# Fitting an antibody to a DUF3791 surface

The chemical problem at this site was to cover exposed methionine, isoleucine and tyrosine side chains while accommodating the amides, hydroxyls and charges among them. Burying a nonpolar group is generally favorable, but a polar group stripped of its water needs a new partner. The target was a DUF3791 domain-containing protein from Bacteroidales, and the binder was an antibody Fv.

Target sequence: MIEQNQQNDPVKSPEIQEMIISNRIGQISAELAKRLNIAPERALELFYESKTCADLHDKRTGLYMYSNLYVADEFMREKEY

Starting antibody: VH: QVQLQESGPGLVAPSQSLSITCTVSGFSLTSNAINWVRQPPGKGLEWLGMISNYGITFYNSALKSRLSISKDNSKSQVFLKMNSLHTDDTARYYCARLDIIGLDYWGQGTTVTVSS VL: DIVLTQSPASLSASVGETVTITCRASGNINNQLAWYQQKQGKSPQLLVYYASFLADGVPSRFSGSGSGTQYSLKINSLQPDDFGSYYCQHFYDYPYTFGGGTKLEIK

Modelled complex:
Amino acid sequence: MIEQNQQNDPVKSPEIQEMIISNRIGQISAELAKRLNIAPERALELFYESKTCADLHDKRTGLYMYSNLYVADEFMREKEY
Amino acid sequence: QVQLQESGPGLVAPSQSLSITCTVSGFSLTSNAINWVRQPPGKGLEWLGMISNYGITFYNSALKSRLSISKDNSKSQVFLKMNSLHTDDTARYYCARLDIIGLDYWGQGTTVTVSS
Amino acid sequence: DIVLTQSPASLSASVGETVTITCRASGNINNQLAWYQQKQGKSPQLLVYYASFLADGVPSRFSGSGSGTQYSLKINSLQPDDFGSYYCQHFYDYPYTFGGGTKLEIK
Repeated sequence: MIEQNQQNDPVKSPEIQEMIISNRIGQISAELAKRLNIAPERALELFYESKTCADLHDKRTGLYMYSNLYVADEFMREKEY
Repeated sequence: QVQLQESGPGLVAPSQSLSITCTVSGFSLTSNAINWVRQPPGKGLEWLGMISNYGITFYNSALKSRLSISKDNSKSQVFLKMNSLHTDDTARYYCARLDIIGLDYWGQGTTVTVSS
Repeated sequence: DIVLTQSPASLSASVGETVTITCRASGNINNQLAWYQQKQGKSPQLLVYYASFLADGVPSRFSGSGSGTQYSLKINSLQPDDFGSYYCQHFYDYPYTFGGGTKLEIK
């Protein structure tokens, strides 16, 4: 486990946590593609480059605890859509 | 050690308000969201709501008009308030910590009986 | 709101049997589902998160599976300690509703 988790978390390994976040990025990007009426790969590019996506990866922000739809809303807010 | 403990009134009269305090230790309320869940006697689990690490709240749609969740990060306390109690609000009330996907730590729960 | 329908509502089985409990969602929840065990008189305990990953300390005879709208919890080689109630919960969108529960009684 990388030092981002100070407590011994009984539910997850770092590898499992990273896999879950990666899957969520894909799911959020698919949601964004629908909202923006753009190709899924373009939505993924836009999301990957965003501060919202960086915050999703950074456990210190706590954004990973919010629903995918909430995170999609945060992205839309960040980009002023 | 991560711990959560609920403290509530025990017995409350109908039409009054319920206030329950969840005291946490072993983690910071700025790091995790806290969920409230209740269970009427002999029945299943019902999600009541959540307060995020940043203080954003979400509520059960059917109960939203009667619920309020707040917290005091410096005291490590989360508060549940429910107004206009009915007898069918009798239940065991839990607070639980959310991490990624799942409620990984639960308090032991506190029983609230709504009766005249 | 997403509705989770668990089946069966109750189940009796013998020690050593394999049982399967299902959780069906009213819409796609993208594997954002947890399973809990609740023994009589105790708080629920997390068994499975993200549909298929076991929480620390959970015996390997438990397994979760599924995708989309259909999810299952399987208990191989049932033990007396497995007696209790089981609940699914989703984390797709608010409210984070639970299934109605499955009561497992050991014969």

Every structure and every verdict on binding came from a computed prediction, not a measurement. Antibody residues are labelled heavy or light and numbered sequentially along each chain. Each mutant was made from, and compared with, the best design so far, called the reference.

## The heavy-chain loops and light CDR3

The first mutant, with leucine in place of heavy Tyr54 and glutamate in place of heavy Asp104, ranked higher than the starting design. The tyrosine had hydrogen-bonded to the backbone of target Thr61, whereas leucine only grazed target Tyr66. Glutamate remained near the negative charge of target Asp9 but also reached target Pro10. Neither swap could be credited alone, and both entered the reference.

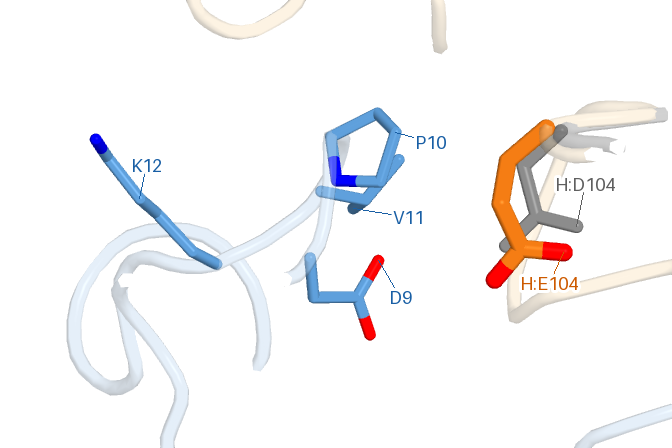
Glutamate (orange) in place of heavy Asp104 (gray), with target Asp9, Pro10, Val11 and Lys12 (blue). In every panel, a dashed line is a polar contact in that particular model; the description keeps to bonds found in a majority of the models.

With methionine in place of light Phe91, computed binding went down. Phenylalanine had made no lasting contact with the target, and methionine merely brushed target Ser67. Elsewhere, light Tyr50 gained a hydrogen bond to target Gln27 and light Tyr49 left target Val11. The ring may have supported the binding loops from within.

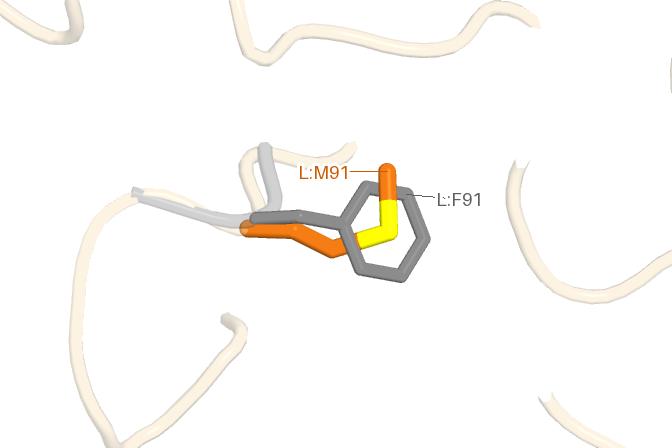
Methionine in place of light Phe91, with no target residue near enough to show.

Threonine in place of heavy Ile56, together with glutamate in place of light Tyr94, underperformed in silico. Threonine still lay against target Tyr66. Glutamate hydrogen-bonded to target Ser67, but the tyrosine had both covered that residue and bonded to its backbone. Each swap removed nonpolar surface, so either could have been responsible.

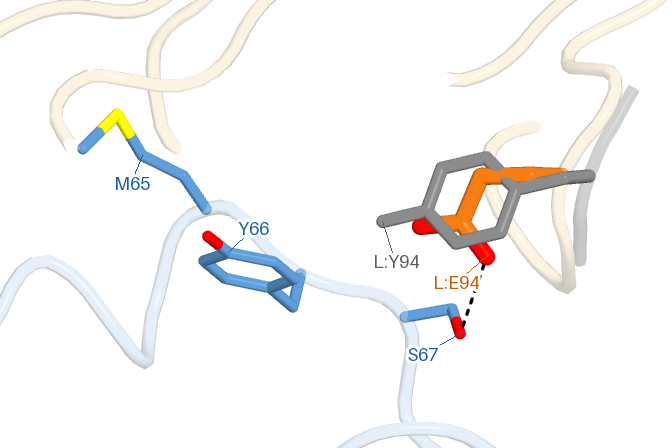
Glutamate in place of light Tyr94, beside target Met65, Tyr66 and Ser67.

A mutant carrying leucine in place of heavy Ile100 and tyrosine in place of light Phe91 ranked far lower. Leucine kept the contacts with target Gln17, Ile20 and Tyr64 but lost target Ile21, while neither ring at light 91 engaged the target consistently. These modest differences did not explain so large a drop.

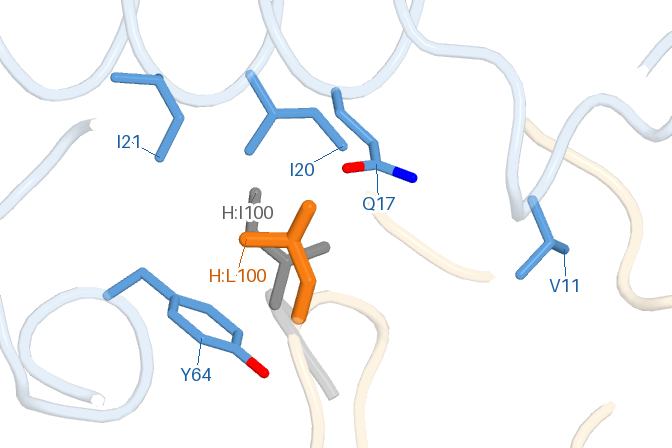
Leucine in place of heavy Ile100, among target Gln17, Ile20, Ile21 and Tyr64.

Glutamine in place of heavy Asn53 and glutamate in place of light Asp93 were expected to make a much weaker binder. Both swaps added a methylene and kept the functional group. Glutamine retained the backbone hydrogen bond to target Thr61 and also bonded to the backbone of target Gly62, while glutamate stayed against target Leu69. Farther away, light Asp56 lost its packing with target Pro10. The longer side chains may have fitted poorly despite the added hydrogen bonding.

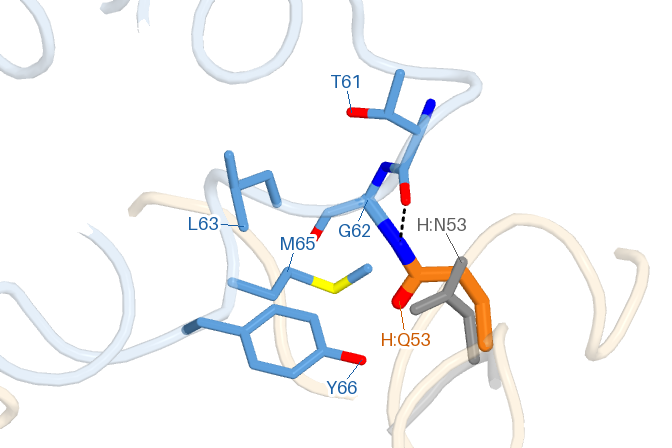
Glutamine in place of heavy Asn53, near target Thr61, Gly62 and Met65.

Threonine in place of light Tyr92, combined with isoleucine in place of light Tyr94, sent computed binding down sharply. Light Tyr92 had skimmed target Ser67, Asn68 and Leu69, and light Tyr94 had bonded to the target Ser67 backbone. The mutant could not be placed reliably on the target, so its contacts were unknown.

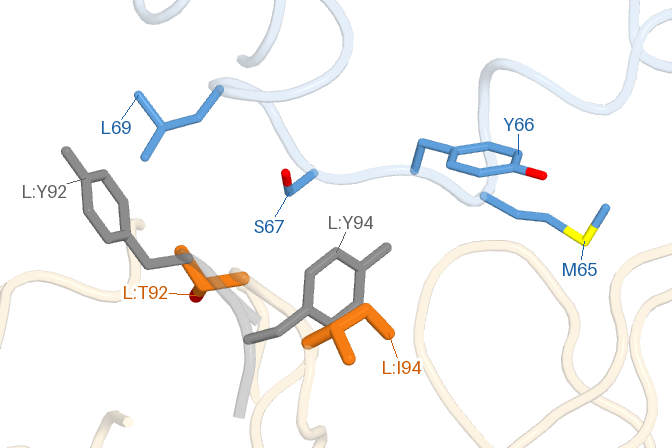
Threonine in place of light Tyr92 and isoleucine in place of light Tyr94, with target Met65, Tyr66, Ser67 and Leu69.

## Facing the target's helix and loops

With asparagine in place of light Tyr50, the design ranked lower. The ring had rested on Ile20 and Asn23 of a target helix, whereas asparagine made only glancing contact with them and with target Met19. Light Tyr49 and Phe53 also lost contact with target Val11 and Ile16, respectively. A small amide probably covered this largely nonpolar surface too poorly.

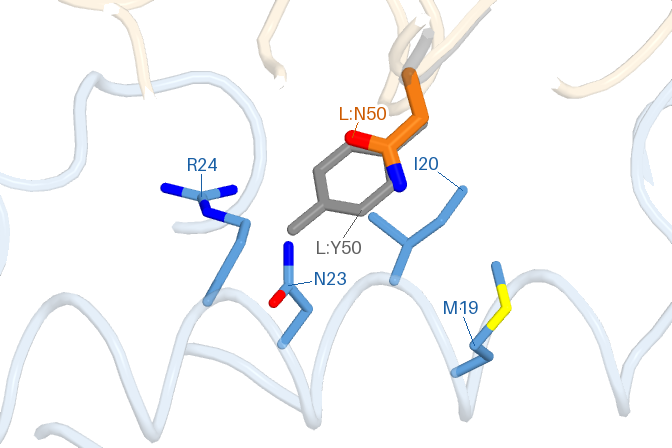
Asparagine in place of light Tyr50, facing target Met19, Ile20, Asn23 and Arg24.

Serine in place of light Tyr94 underperformed the reference in silico. It retained a hydroxyl but hardly reached target Ser67, losing both the packing and the backbone hydrogen bond. This single swap suggested that tyrosine's ring and reach mattered, consistent with the paired swaps that had put glutamate or isoleucine here.

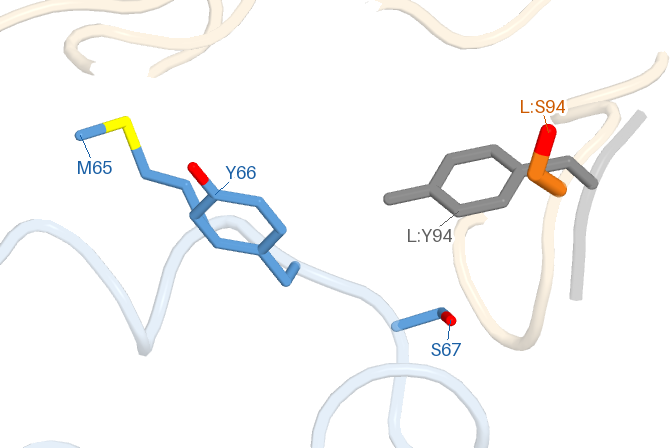
Serine in place of light Tyr94, with target Met65, Tyr66 and Ser67.

Tyrosine in place of heavy Asn53 was predicted to give a far weaker binder. The ring lay against target Thr61, Gly62 and Tyr66, without asparagine's backbone hydrogen bond. The antibody moved on the target, separating heavy Ile56 from target Tyr66 and light Tyr49 from target Val11 and Ile16. Since the glutamine mutant had kept that bond and also fared badly, excess size was the more consistent explanation.

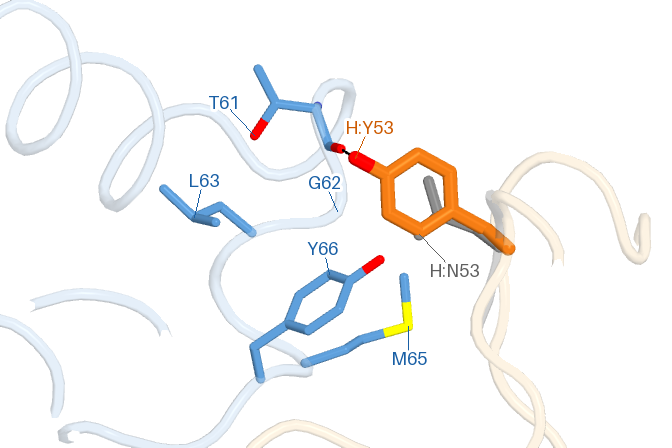
Tyrosine in place of heavy Asn53, alongside target Thr61, Gly62, Met65 and Tyr66.

Histidine in place of light Tyr49, a framework residue, lowered computed binding. Tyrosine had spanned target Val11, Ile16 and Ile20, but histidine only skirted target Lys12, Ile16 and Ile20. The smaller, more polar ring seemed a poorer match for this aliphatic patch.

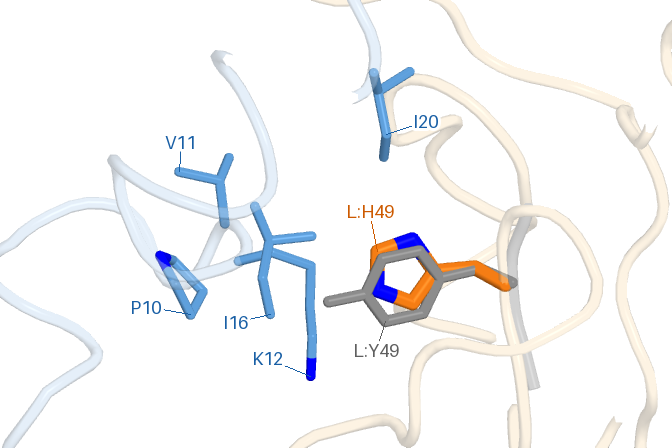
Histidine in place of light Tyr49, near target Val11, Lys12, Ile16 and Ile20.

Arginine in place of light Tyr49 also ranked lower. It formed a salt bridge with target Asp9 and still met target Val11, but it gave up the isoleucines and approached the positive charge of target Lys12. Heavy Glu104 gained a salt bridge with that lysine. The new ion pairs apparently could not compensate for lost nonpolar coverage, and the first mutant remained the reference.

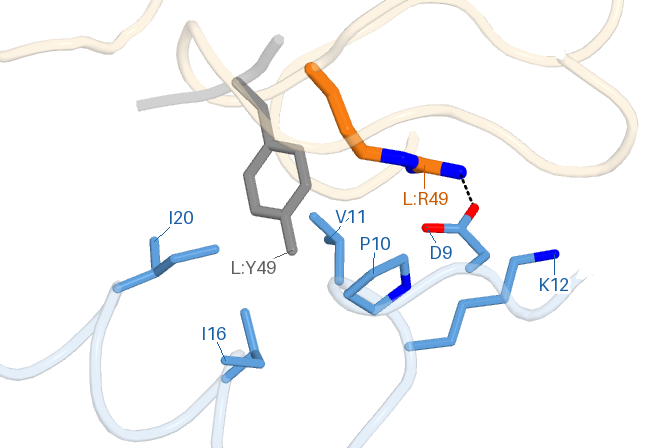
Arginine in place of light Tyr49, with target Asp9, Val11, Lys12, Ile16 and Ile20.

## Heavy CDR3 and CDR2

Isoleucine in place of heavy Asp99 left computed binding about the same. It removed a negative charge near target Asp9 and added contact with target Pro10. Both changes looked favorable, so the contacts did not account for the lack of gain. The swap was not kept.

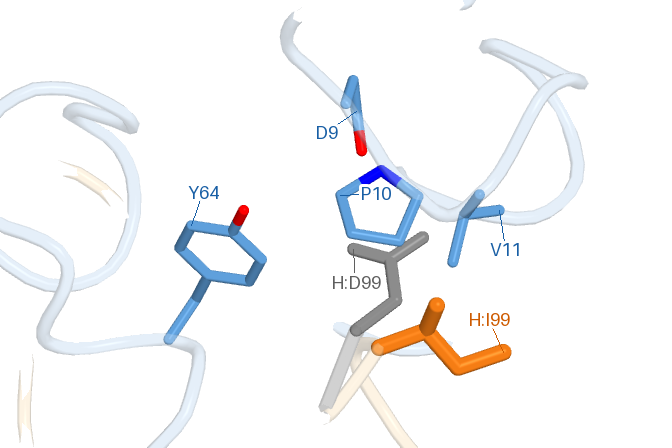
Isoleucine in place of heavy Asp99, beside target Asp9, Pro10, Val11 and Tyr64.

Glycine in place of heavy Leu98 outperformed the reference in silico and was carried forward. Leucine had only brushed target Met65 in the reference, and glycine made no persistent contact, but the antibody settled into a different position. Heavy Arg97 now met target Asn8, heavy Asp99 met target Met65, and heavy Ile100 exchanged target Ile20 for Arg24. Heavy Asn53 lost its bond to target Thr61. Glycine frees space and permits unusual backbone angles, which may have let its neighbors fit better.

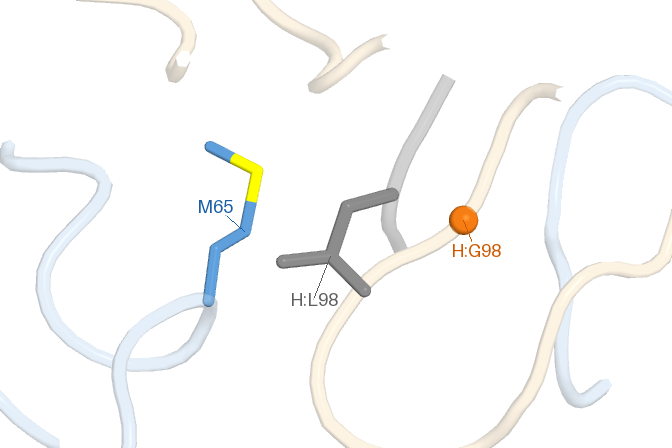
Glycine in place of heavy Leu98, with target Met65.

With asparagine in place of heavy Ile56, the mutant ranked below this new reference. Nonpolar contact with target Tyr66 gave way to a hydrogen bond with the same residue. That bond may not have repaid the cost of dehydrating an amide, and a preference for hydrocarbon here would also fit the earlier threonine mutant.

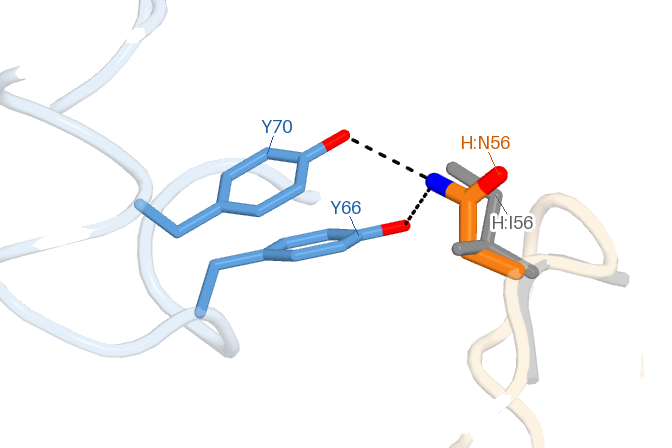
Asparagine in place of heavy Ile56, next to target Tyr66 and Tyr70.

Arginine in place of heavy Tyr105 ranked about level with the reference and was not retained. It leaned on target Asn8, which tyrosine had scarcely reached, while heavy Arg97 lost its own contact there. One contact seemed simply to replace the other.

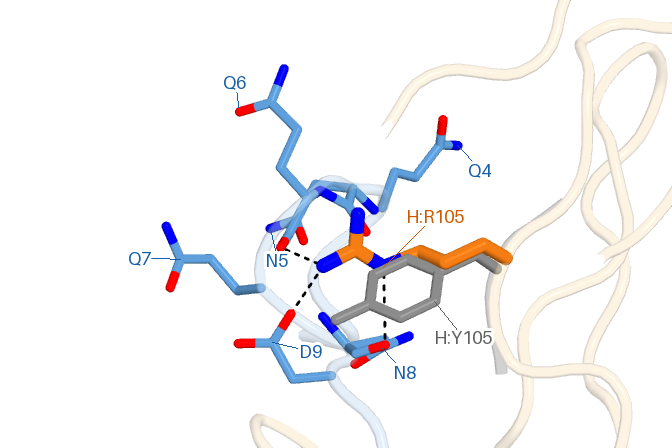
Arginine in place of heavy Tyr105, with the target stretch from Gln4 to Asp9.

## The CDR3 loops of both chains

With phenylalanine in place of light Tyr96, computed binding went up, and this mutant became the reference. Tyrosine had bonded to the target Ser67 backbone in the starting design, but by this stage it only grazed that residue. Phenylalanine had no stable target contact, the antibody repositioned, and heavy Arg97 left target Asn8. Removing a poorly partnered hydroxyl may have helped, although the contacts did not establish the cause.

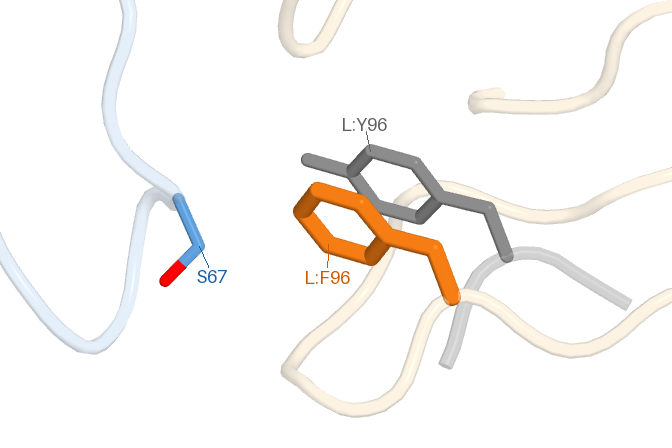
Phenylalanine in place of light Tyr96, near target Ser67.

Tyrosine in place of light Asp93 ranked far lower. It preserved contact with target Leu69 but lost the hydrogen bond that aspartate now made to target Ser67. The bonds from light Tyr94 to the target Ser67 backbone and from heavy Asn53 to target Tyr66 disappeared too. Taken with the earlier glutamate mutant, this suggested that a short side chain suited the polar network.

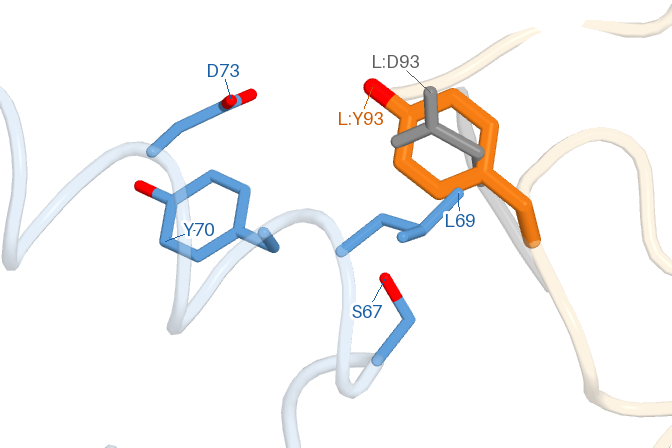
Tyrosine in place of light Asp93, with target Ser67, Leu69, Tyr70 and Asp73.

Arginine in place of heavy Ile101 was expected to bind about as well as the reference, and it was not adopted. It traded contact with target Ile20 for target Lys12 and Tyr64, bringing positive charges together, while heavy Ile56 and Phe58 came away from target Tyr66. New contacts, including heavy Glu104 against target Val11, may have offset those losses.

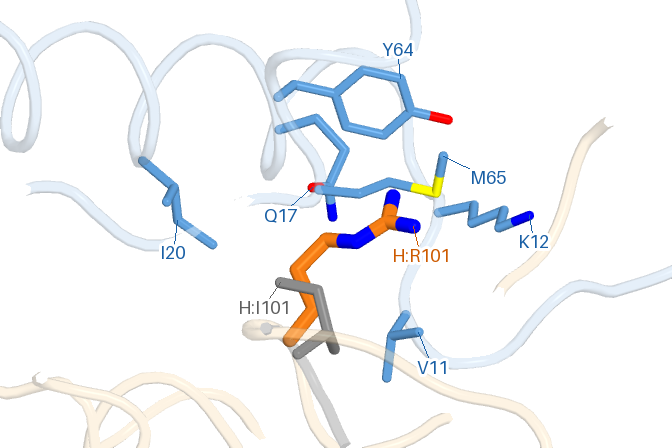
Arginine in place of heavy Ile101, among target Lys12, Ile20, Tyr64 and Met65.

## The whole interface

The best design carried leucine in place of heavy Tyr54, glycine in place of heavy Leu98, glutamate in place of heavy Asp104 and phenylalanine in place of light Tyr96. It ranked far higher than the start, and its interface was predicted with confidence.

Final antibody: VH: QVQLQESGPGLVAPSQSLSITCTVSGFSLTSNAINWVRQPPGKGLEWLGMISNLGITFYNSALKSRLSISKDNSKSQVFLKMNSLHTDDTARYYCARGDIIGLEYWGQGTTVTVSS VL: DIVLTQSPASLSASVGETVTITCRASGNINNQLAWYQQKQGKSPQLLVYYASFLADGVPSRFSGSGSGTQYSLKINSLQPDDFGSYYCQHFYDYPFTFGGGTKLEIK

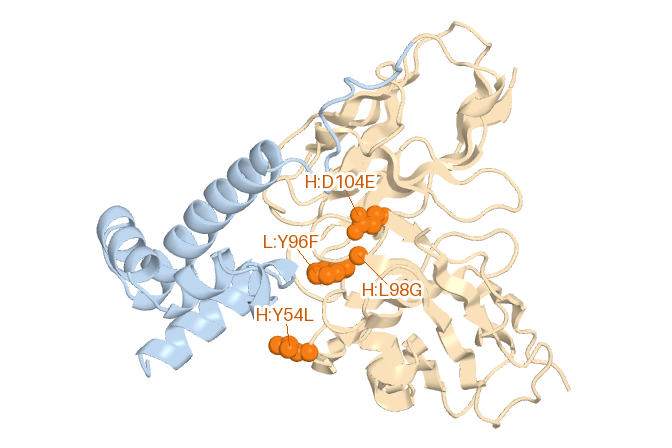
The final complex, with the target in pale blue, the antibody in pale orange and the side chains that differ from the start as orange spheres.

Over the target helix bearing Ile16, Met19, Ile20 and Asn23, the predictions favored broad aromatic side chains: light Tyr49 and Tyr50, accompanied by light Phe53, which was never varied. At target Ser67 and Leu69, they favored a short hydrogen-bond acceptor at light 93 and tyrosine at light 94. Around target Met65 and Tyr66, they favored a compact amide at heavy 53 and a nonpolar side chain at heavy 56, with heavy Ser52, Phe58 and Ile100 completing that surface.

Where direct contact was faint, the predictions favored glycine at heavy 98 and phenylalanine at light 91 and 96, while heavy 99, 101 and 105 each tolerated the one swap tried. They argued against shrinking the contacting light-chain tyrosines, enlarging heavy Asn53 or light Asp93, and giving up nonpolar contact at light 49 or heavy 56 for a salt bridge or hydrogen bond.